# Designing a minibinder against an AbaA-like regulatory protein

The target is an AbaA-like regulatory protein from Streptomyces.

Target sequence: MAYTIDRYPPEEPSRLGAMTLHPVAESVPRARRWFRKFITPYHPACALDDCELMISELVTNAILYGRSEGDWVVRVEWFREKNSLRVDVHNPGFPAAIRMRHPSANEAHGRGLLLIDAIADSWRSGPSPFGGTVVSFVVDDAWSA

Starting binder sequence: MEEEEESELLYEKVRKMKDDGENATMVLRIYEDSEDEGSYRAEIELYYGGSDEPQLKLELDFTDDGESADEAIARKAERMLELLESDDDDDD

Predicted complex (target, then binder):
Amino acid sequence: MAYTIDRYPPEEPSRLGAMTLHPVAESVPRARRWFRKFITPYHPACALDDCELMISELVTNAILYGRSEGDWVVRVEWFREKNSLRVDVHNPGFPAAIRMRHPSANEAHGRGLLLIDAIADSWRSGPSPFGGTVVSFVVDDAWSA
Amino acid sequence: MEEEEESELLYEKVRKMKDDGENATMVLRIYEDSEDEGSYRAEIELYYGGSDEPQLKLELDFTDDGESADEAIARKAERMLELLESDDDDDD
Repeated sequence: MAYTIDRYPPEEPSRLGAMTLHPVAESVPRARRWFRKFITPYHPACALDDCELMISELVTNAILYGRSEGDWVVRVEWFREKNSLRVDVHNPGFPAAIRMRHPSANEAHGRGLLLIDAIADSWRSGPSPFGGTVVSFVVDDAWSA
Repeated sequence: MEEEEESELLYEKVRKMKDDGENATMVLRIYEDSEDEGSYRAEIELYYGGSDEPQLKLELDFTDDGESADEAIARKAERMLELLESDDDDDD
């Protein structure tokens, strides 16, 4: 039973919020501050500094290695899933395409994912419904009982 | 998805604020989800430095837990406004 439901149980995950950010450097500290402001009233039991660090890394990578022209944005969403917090960071750039043409960008992107892997309880990446890639990280035991 | 039409605007407020010392104009709007009674979405736009376009948009989902919608929404909006302005330094 527990072995087959470790990921996304069929319960009703609730989106708590989302933010859309212009792809500029100022958006990184803004993402941290606004995430903290709006998650704090839920009295999370997890280390918010860790969540902010992961958000900062993913948003920074989106700005540096995503598309840099046209009207594009970085999108961050956060969810309550039972006792876990899930955060999705949508990056309109394609890490795979960057990997093929810019090996040093692959190394920088990989270092960011190593950080996520070291801190988060689980994470995953895949195609985003908003275009590009989404990276999702999960922190377990994020809410007080 | 956010343009599902038929979402009802229940509350709107515009305020000047500071975010980490930077002047901004905030627009808060609260909508009710037409398909899920008691479920609401707050949308917040932040315009920094007198910009004509928002540089940050936030969406916050919440429920009223069966309380009176009108009073719960007004109270929630006031709490959000206080939270948005809490970054002002009290200078000890």

Every structure and binding outcome described here comes from computational prediction, and none has been measured.

## The margins of the interface

The first mutant is E22L/D87M. In the starting design, which serves as the template, binder Glu22 on strand 2 forms a salt bridge with target Arg30, while the loop residue Asp87 only grazes target Lys37. The modelled interface holds steady, and the template is kept.

Leu22 hardly reaches Arg30, but Met87 lies against target Arg33, Trp34 and Lys37, and binder Ser86 gains a hydrogen bond to Lys37. The gains may offset the lost bridge, or neither may matter much.

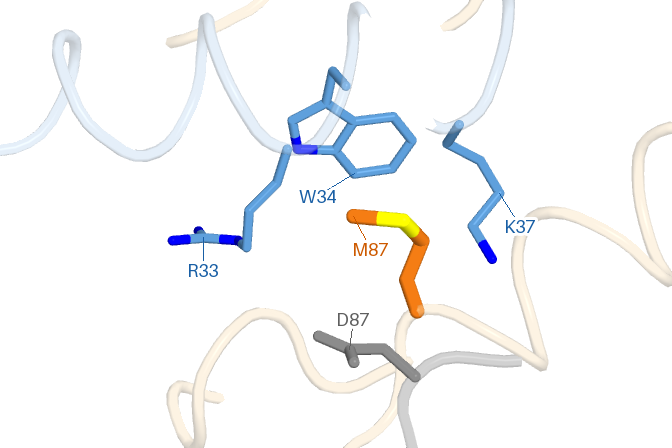
D87M beside target Arg33, Trp34 and Lys37, with the old binder overlaid on the new pose, the old side chain gray, the new one orange and target residues blue. These views use one predicted model apiece and draw its polar contacts as dashes; the discussion ignores those that don't recur across predictions.

Q55Y/E59F alters binder strand 4. Gln55 and Glu59 make backbone hydrogen bonds with target His22 and Ala18, respectively, and Glu59 also forms salt bridges with target Arg15 and Arg75. The modelled interface deteriorates.

The backbone bonds survive, and the new rings rest on His22 and Ala18, but the salt bridges are gone. Bulky aromatics may suit this polar edge poorly, although neither replacement is tested alone.

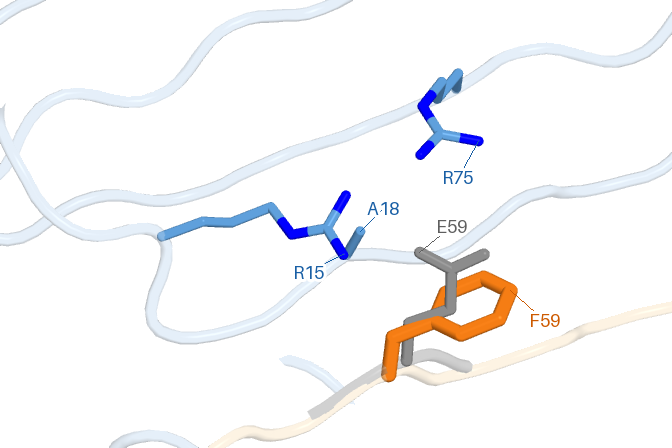
E59F with target Arg15, Ala18 and Arg75.

## Facing the target helix

Y48N/P54F/L83Q changes three parts of the binder. Tyr48 on strand 3 leans on target Arg30 and hydrogen-bonds to target Trp34, and loop residue Pro54 makes a backbone bond to target His22. Leu83, on the binder's helix, contacts target Lys37 and Phe38 and makes a backbone bond to Lys37. Here the modelled interface deteriorates.

Asn48 scarcely reaches Arg30, and Gln83 touches only target Pro41. Phe54 keeps the backbone bond and meets target Thr20, while binder Leu84 picks up Lys37. The Glu22 salt bridge and the Gln55 backbone bond both disappear. Polar amides probably cover the target helix less well than tyrosine and leucine do.

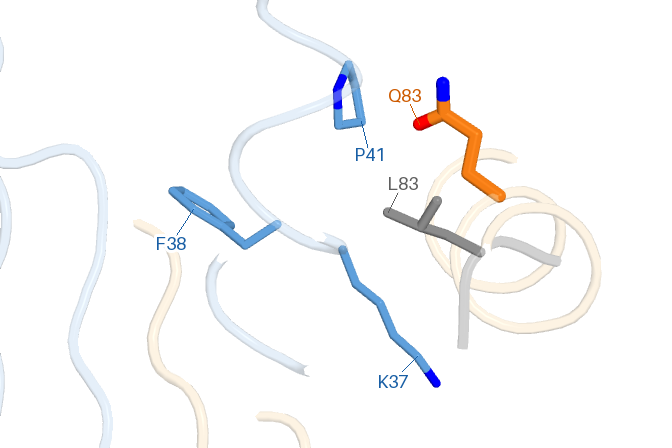
L83Q with target Lys37, Phe38 and Pro41.

In D19H/Y48K, both of the binder's hydrogen-bond partners for target Trp34 are replaced. Asp19, on strand 1, also rests against that ring and pairs with target Arg33, while Tyr48 also covers target Arg30. The modelled interface deteriorates sharply.

No reliable pose emerges, so new contacts cannot be described. Removing an acid and adding a lysine beside two target arginines is plausibly unfavorable, as is losing the tyrosine ring.

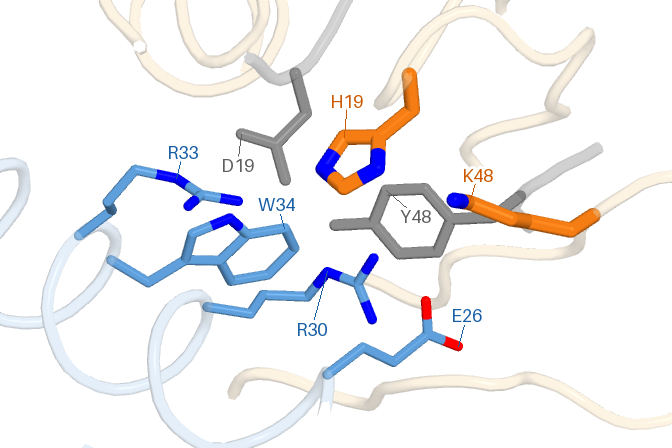
D19H/Y48K with target Glu26, Arg30, Arg33 and Trp34.

## Along the paired strands and beside Trp34

Next comes E22W/K57H/D87N. Binder Glu22 pairs with target Arg30, Lys57 on strand 4 bonds backbone to backbone with target Thr20, and Asp87 brushes target Lys37. The result is a deterioration of the modelled interface.

Trp22 finds no lasting partner, while His57 and Asn87 behave like their predecessors. The lost salt bridge is the visible change, but E22L/D87M loses it too without harm, so the cause is uncertain.

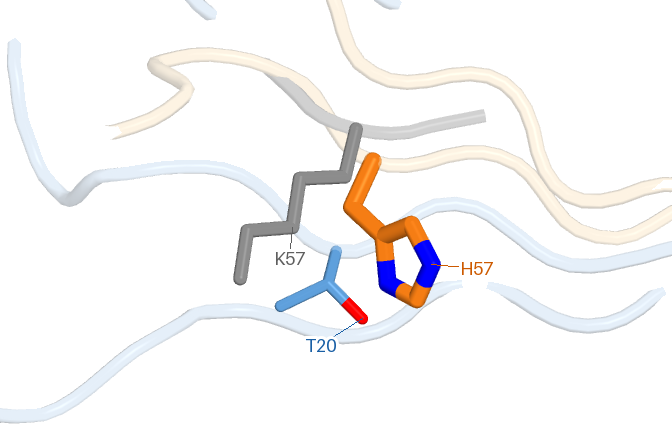
K57H with target Thr20.

Q55N shortens the binder glutamine whose backbone pairs with target His22. The modelled interface is essentially unchanged.

Asn55 makes the same bond. A contact between main chains need not depend on side-chain length, which probably explains the tolerance.

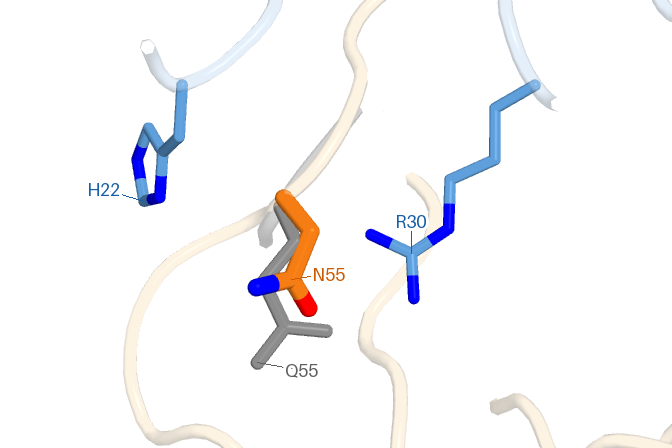
Q55N with target His22 and Arg30.

R41H/E59D replaces binder Arg41, which skims target Arg15 from strand 3, and Glu59, the partner of target Arg15, Arg75 and Ala18. Again the modelled interface stays about level.

His41 remains peripheral. Asp59 keeps the backbone bond to Ala18 but forms neither salt bridge. Those bridges therefore look dispensable, and their loss alone is unlikely to explain Q55Y/E59F. Unlike phenylalanine, aspartate preserves a negative charge near the arginines.

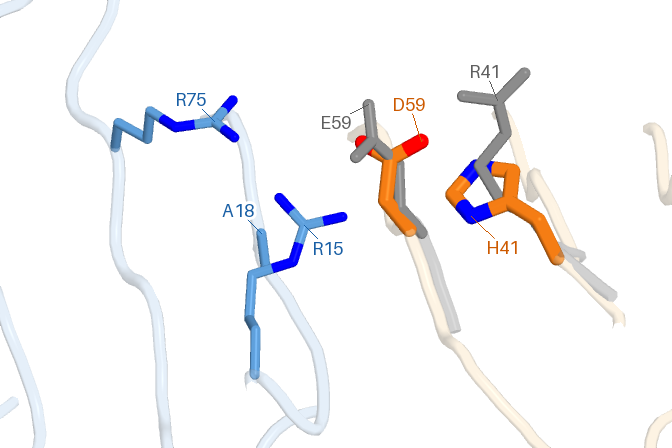
R41H/E59D with target Arg15, Ala18 and Arg75.

Y48H/L84H acts on two binder neighbors of target Trp34: Tyr48, which hydrogen-bonds to it and covers target Arg30, and the helix residue Leu84, which lies against it. A large deterioration of the modelled interface follows.

His48 makes only a glancing contact with Arg30, and His84 has no stable partner. Binder Leu56 now meets Arg30, but the Glu22 salt bridge is lost. Stripping contacts from Trp34 is the likely cost. Every mutant lacking Tyr48 fares worse, although each carries other replacements too.

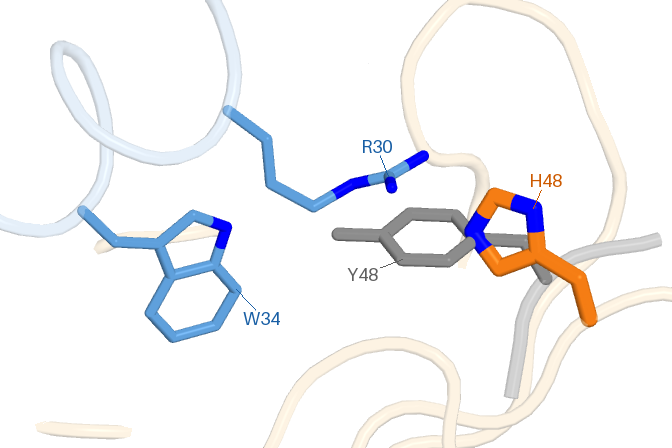
Y48H with target Arg30 and Trp34.

## Around Phe38 and Arg15

L83V puts a smaller side chain on the binder helix, where leucine touches target Lys37 and Phe38 and bonds to Lys37 through the backbone. The modelled interface shows no real change.

Val83 retains only side-chain packing with Lys37. The position apparently tolerates a smaller hydrophobic residue, even without the Phe38 contact.

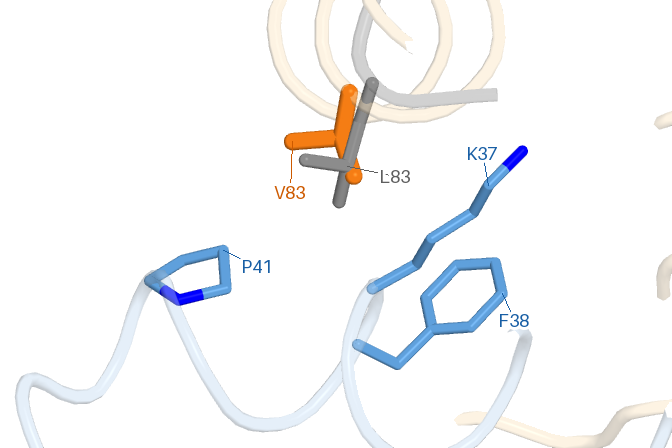
L83V with target Lys37, Phe38 and Pro41.

In I44K/D61Y, the residues replaced are binder Ile44 on strand 3, which sits against target Phe38, and Asp61 on strand 4, which has a salt bridge to target Arg15 and a backbone bond to target Leu16. With this pair, the modelled interface deteriorates.

Lys44 contacts target Trp34 instead of Phe38. Tyr61 hydrogen-bonds to Arg15 and lies along it and target Gly17, but lacks the Leu16 bond. Binder Glu59 also loses its bridge to Arg15, while Leu56 gains target Arg30. A charge among aromatic rings could be costly, and so could weaker pairing at the end of the strand.

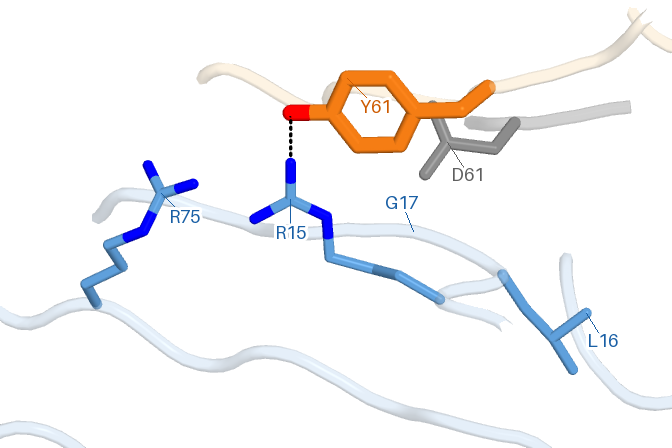
D61Y with target Arg15, Leu16, Gly17 and Arg75.

## Opposite Arg33

D19E lengthens the binder acid that pairs with target Arg33 and both touches and hydrogen-bonds to target Trp34. The modelled interface is much as before.

Glu19 keeps the salt bridge and the packing but not the hydrogen bond, and binder Ile44 slips away from target Phe38. Neither lost contact seems essential by itself.

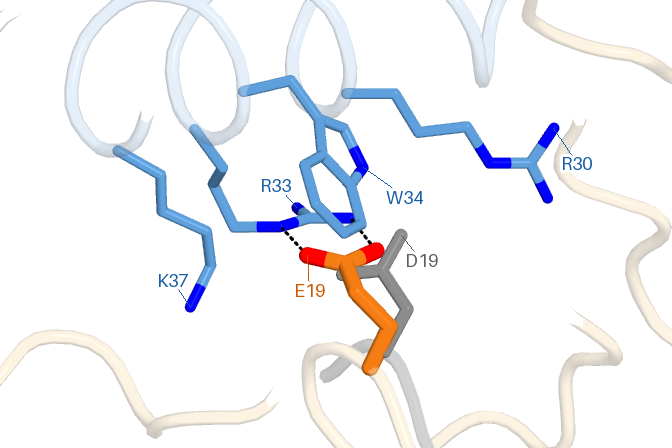
D19E with target Arg30, Arg33, Trp34 and Lys37.

D19V removes the charge from the same binder position, between target Arg33 and Trp34. The modelled interface neither improves nor deteriorates appreciably.

Val19 simply rests on Trp34. Binder Ser86 gains hydrogen bonds to target Lys37, and Leu56 trades target Met19 for Arg30, while binder Met17 and Leu83 lose their packing with Trp34 and Lys37, respectively. The acid appears optional, which points toward Y48K, or the combination, as the trouble in D19H/Y48K.

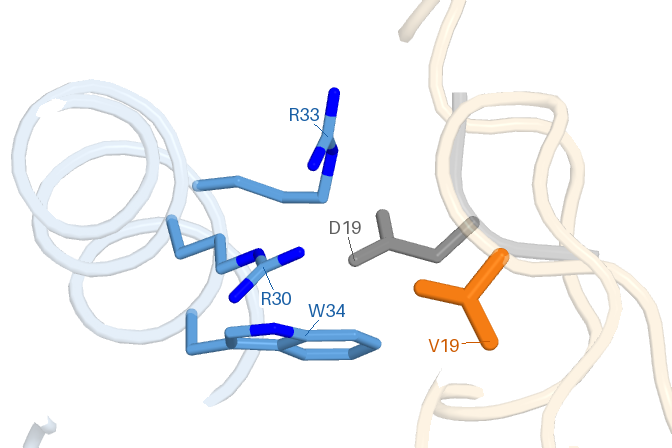
D19V with target Arg30, Arg33 and Trp34.

## The binder helix, strand 4 and nearby loops

L83I exchanges the binder leucine beside target Lys37 and Phe38 for its isomer. The modelled interface improves, and this mutant becomes the template.

Ile83 lacks the backbone bond to Lys37 but nestles against Lys37, Phe38 and target Pro41 together. Binder Leu56 also shifts from target Met19 to Arg30. Shape is the likely explanation: isoleucine spans a patch that leucine, valine and glutamine each cover only in part.

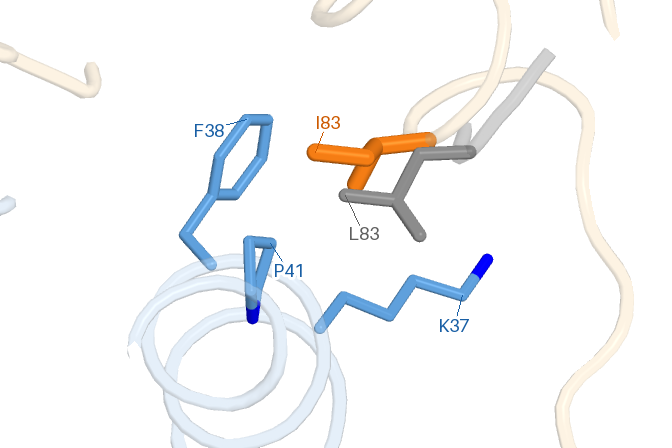
L83I with target Lys37, Phe38 and Pro41.

L56V/S86Q is built on the Ile83 template. Binder Leu56 on strand 4 touches target Leu21, Arg30 and Trp34, and loop residue Ser86 makes a backbone bond to target Lys37. The pair improves the modelled interface and is carried forward.

Val56 keeps Leu21 and Arg30 but leaves Trp34, and Gln86 only brushes Lys37. These reduced contacts do not explain the gain. Valine's preference for beta strands might steady strand 4, but neither replacement can be credited separately.

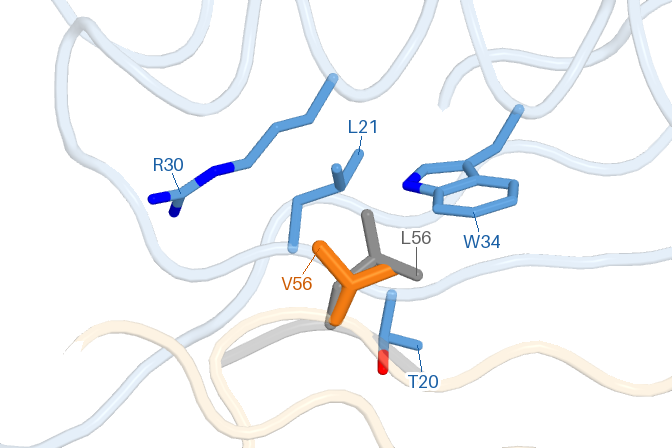
L56V with target Thr20, Leu21, Arg30 and Trp34.

E53W places a large ring in the binder loop before strand 4, where glutamate lies against target His22. The modelled interface remains comparable, so the template keeps Glu53.

Trp53 touches both His22 and target Asp71, but binder Pro54 loses its backbone bond to His22. The gain and the loss may cancel.

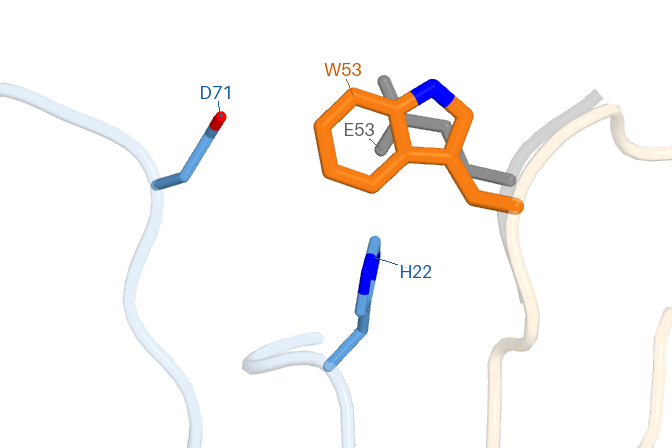
E53W with target His22 and Asp71.

D20G/P54F/R79W involves two binder loops and the helix. Asp20 lies against target Arg33 and forms a salt bridge with it, Pro54 has its backbone bond to target His22, and Arg79 just reaches target Pro41. The modelled interface improves, and all three replacements are kept.

Gly20 gives up the salt bridge, Phe54 preserves the backbone bond, and binder Gln55 adds a hydrogen bond to His22. Trp79 settles against target Phe38, Pro41 and Tyr42. This extension of the hydrophobic contact is an attractive explanation, though no mutant isolates it.

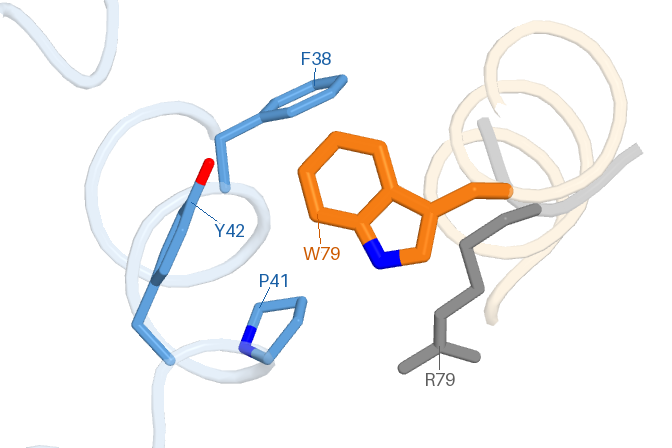
R79W with target Phe38, Pro41 and Tyr42.

## The whole interface

The best design carries D20G/P54F/L56V/R79W/L83I/S86Q. Its modelled interface is greatly improved over the start and is predicted with confidence.

Final binder sequence: MEEEEESELLYEKVRKMKDGGENATMVLRIYEDSEDEGSYRAEIELYYGGSDEFQVKLELDFTDDGESADEAIARKAEWMLEILEQDDDDDD

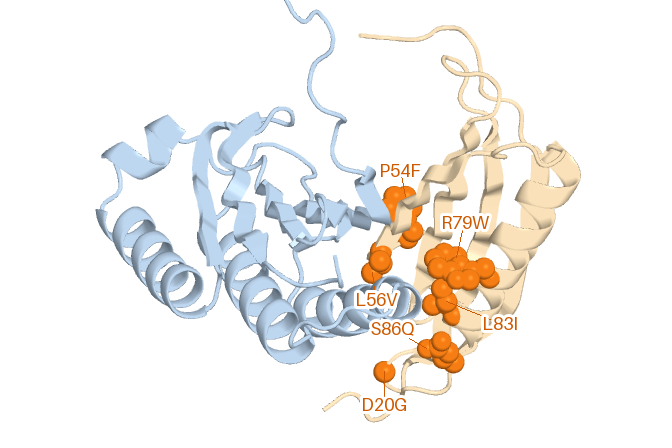
The whole final complex, with the target pale blue, the binder pale orange and side chains that differ from the start shown as orange spheres.

The predictions favor a binder that pairs a strand with the target while covering its helical face. Binder Glu59, Lys57 and Gln55 make backbone bonds with target Ala18, Thr20 and His22. Conservative changes are tolerated at binder positions 55 and 59, whereas mutants with aromatics at both, or with tyrosine at 61 alongside Lys44, fare worse.

Target Trp34 and Phe38 favor hydrophobic partners, supplied by binder Met17, Ile44, Leu46, Leu58, Leu60 and Leu84. Tyrosine appears well suited to binder position 48, where it covers target Arg30 and hydrogen-bonds to Trp34. Toward target Pro41 and Tyr42, the predictions favor isoleucine at binder position 83, the only gain traced to a single replacement. They more tentatively support tryptophan at 79 and valine at 56.

Acids complement the target's arginines, but the salt bridges from binder positions 19, 20, 22 and 59 can each be lost in some mutant without a predicted penalty. The main thing to avoid is placing polar or positively charged residues at binder positions 44, 48, 83 and 84, since every mutant that does so has a poorer modelled interface.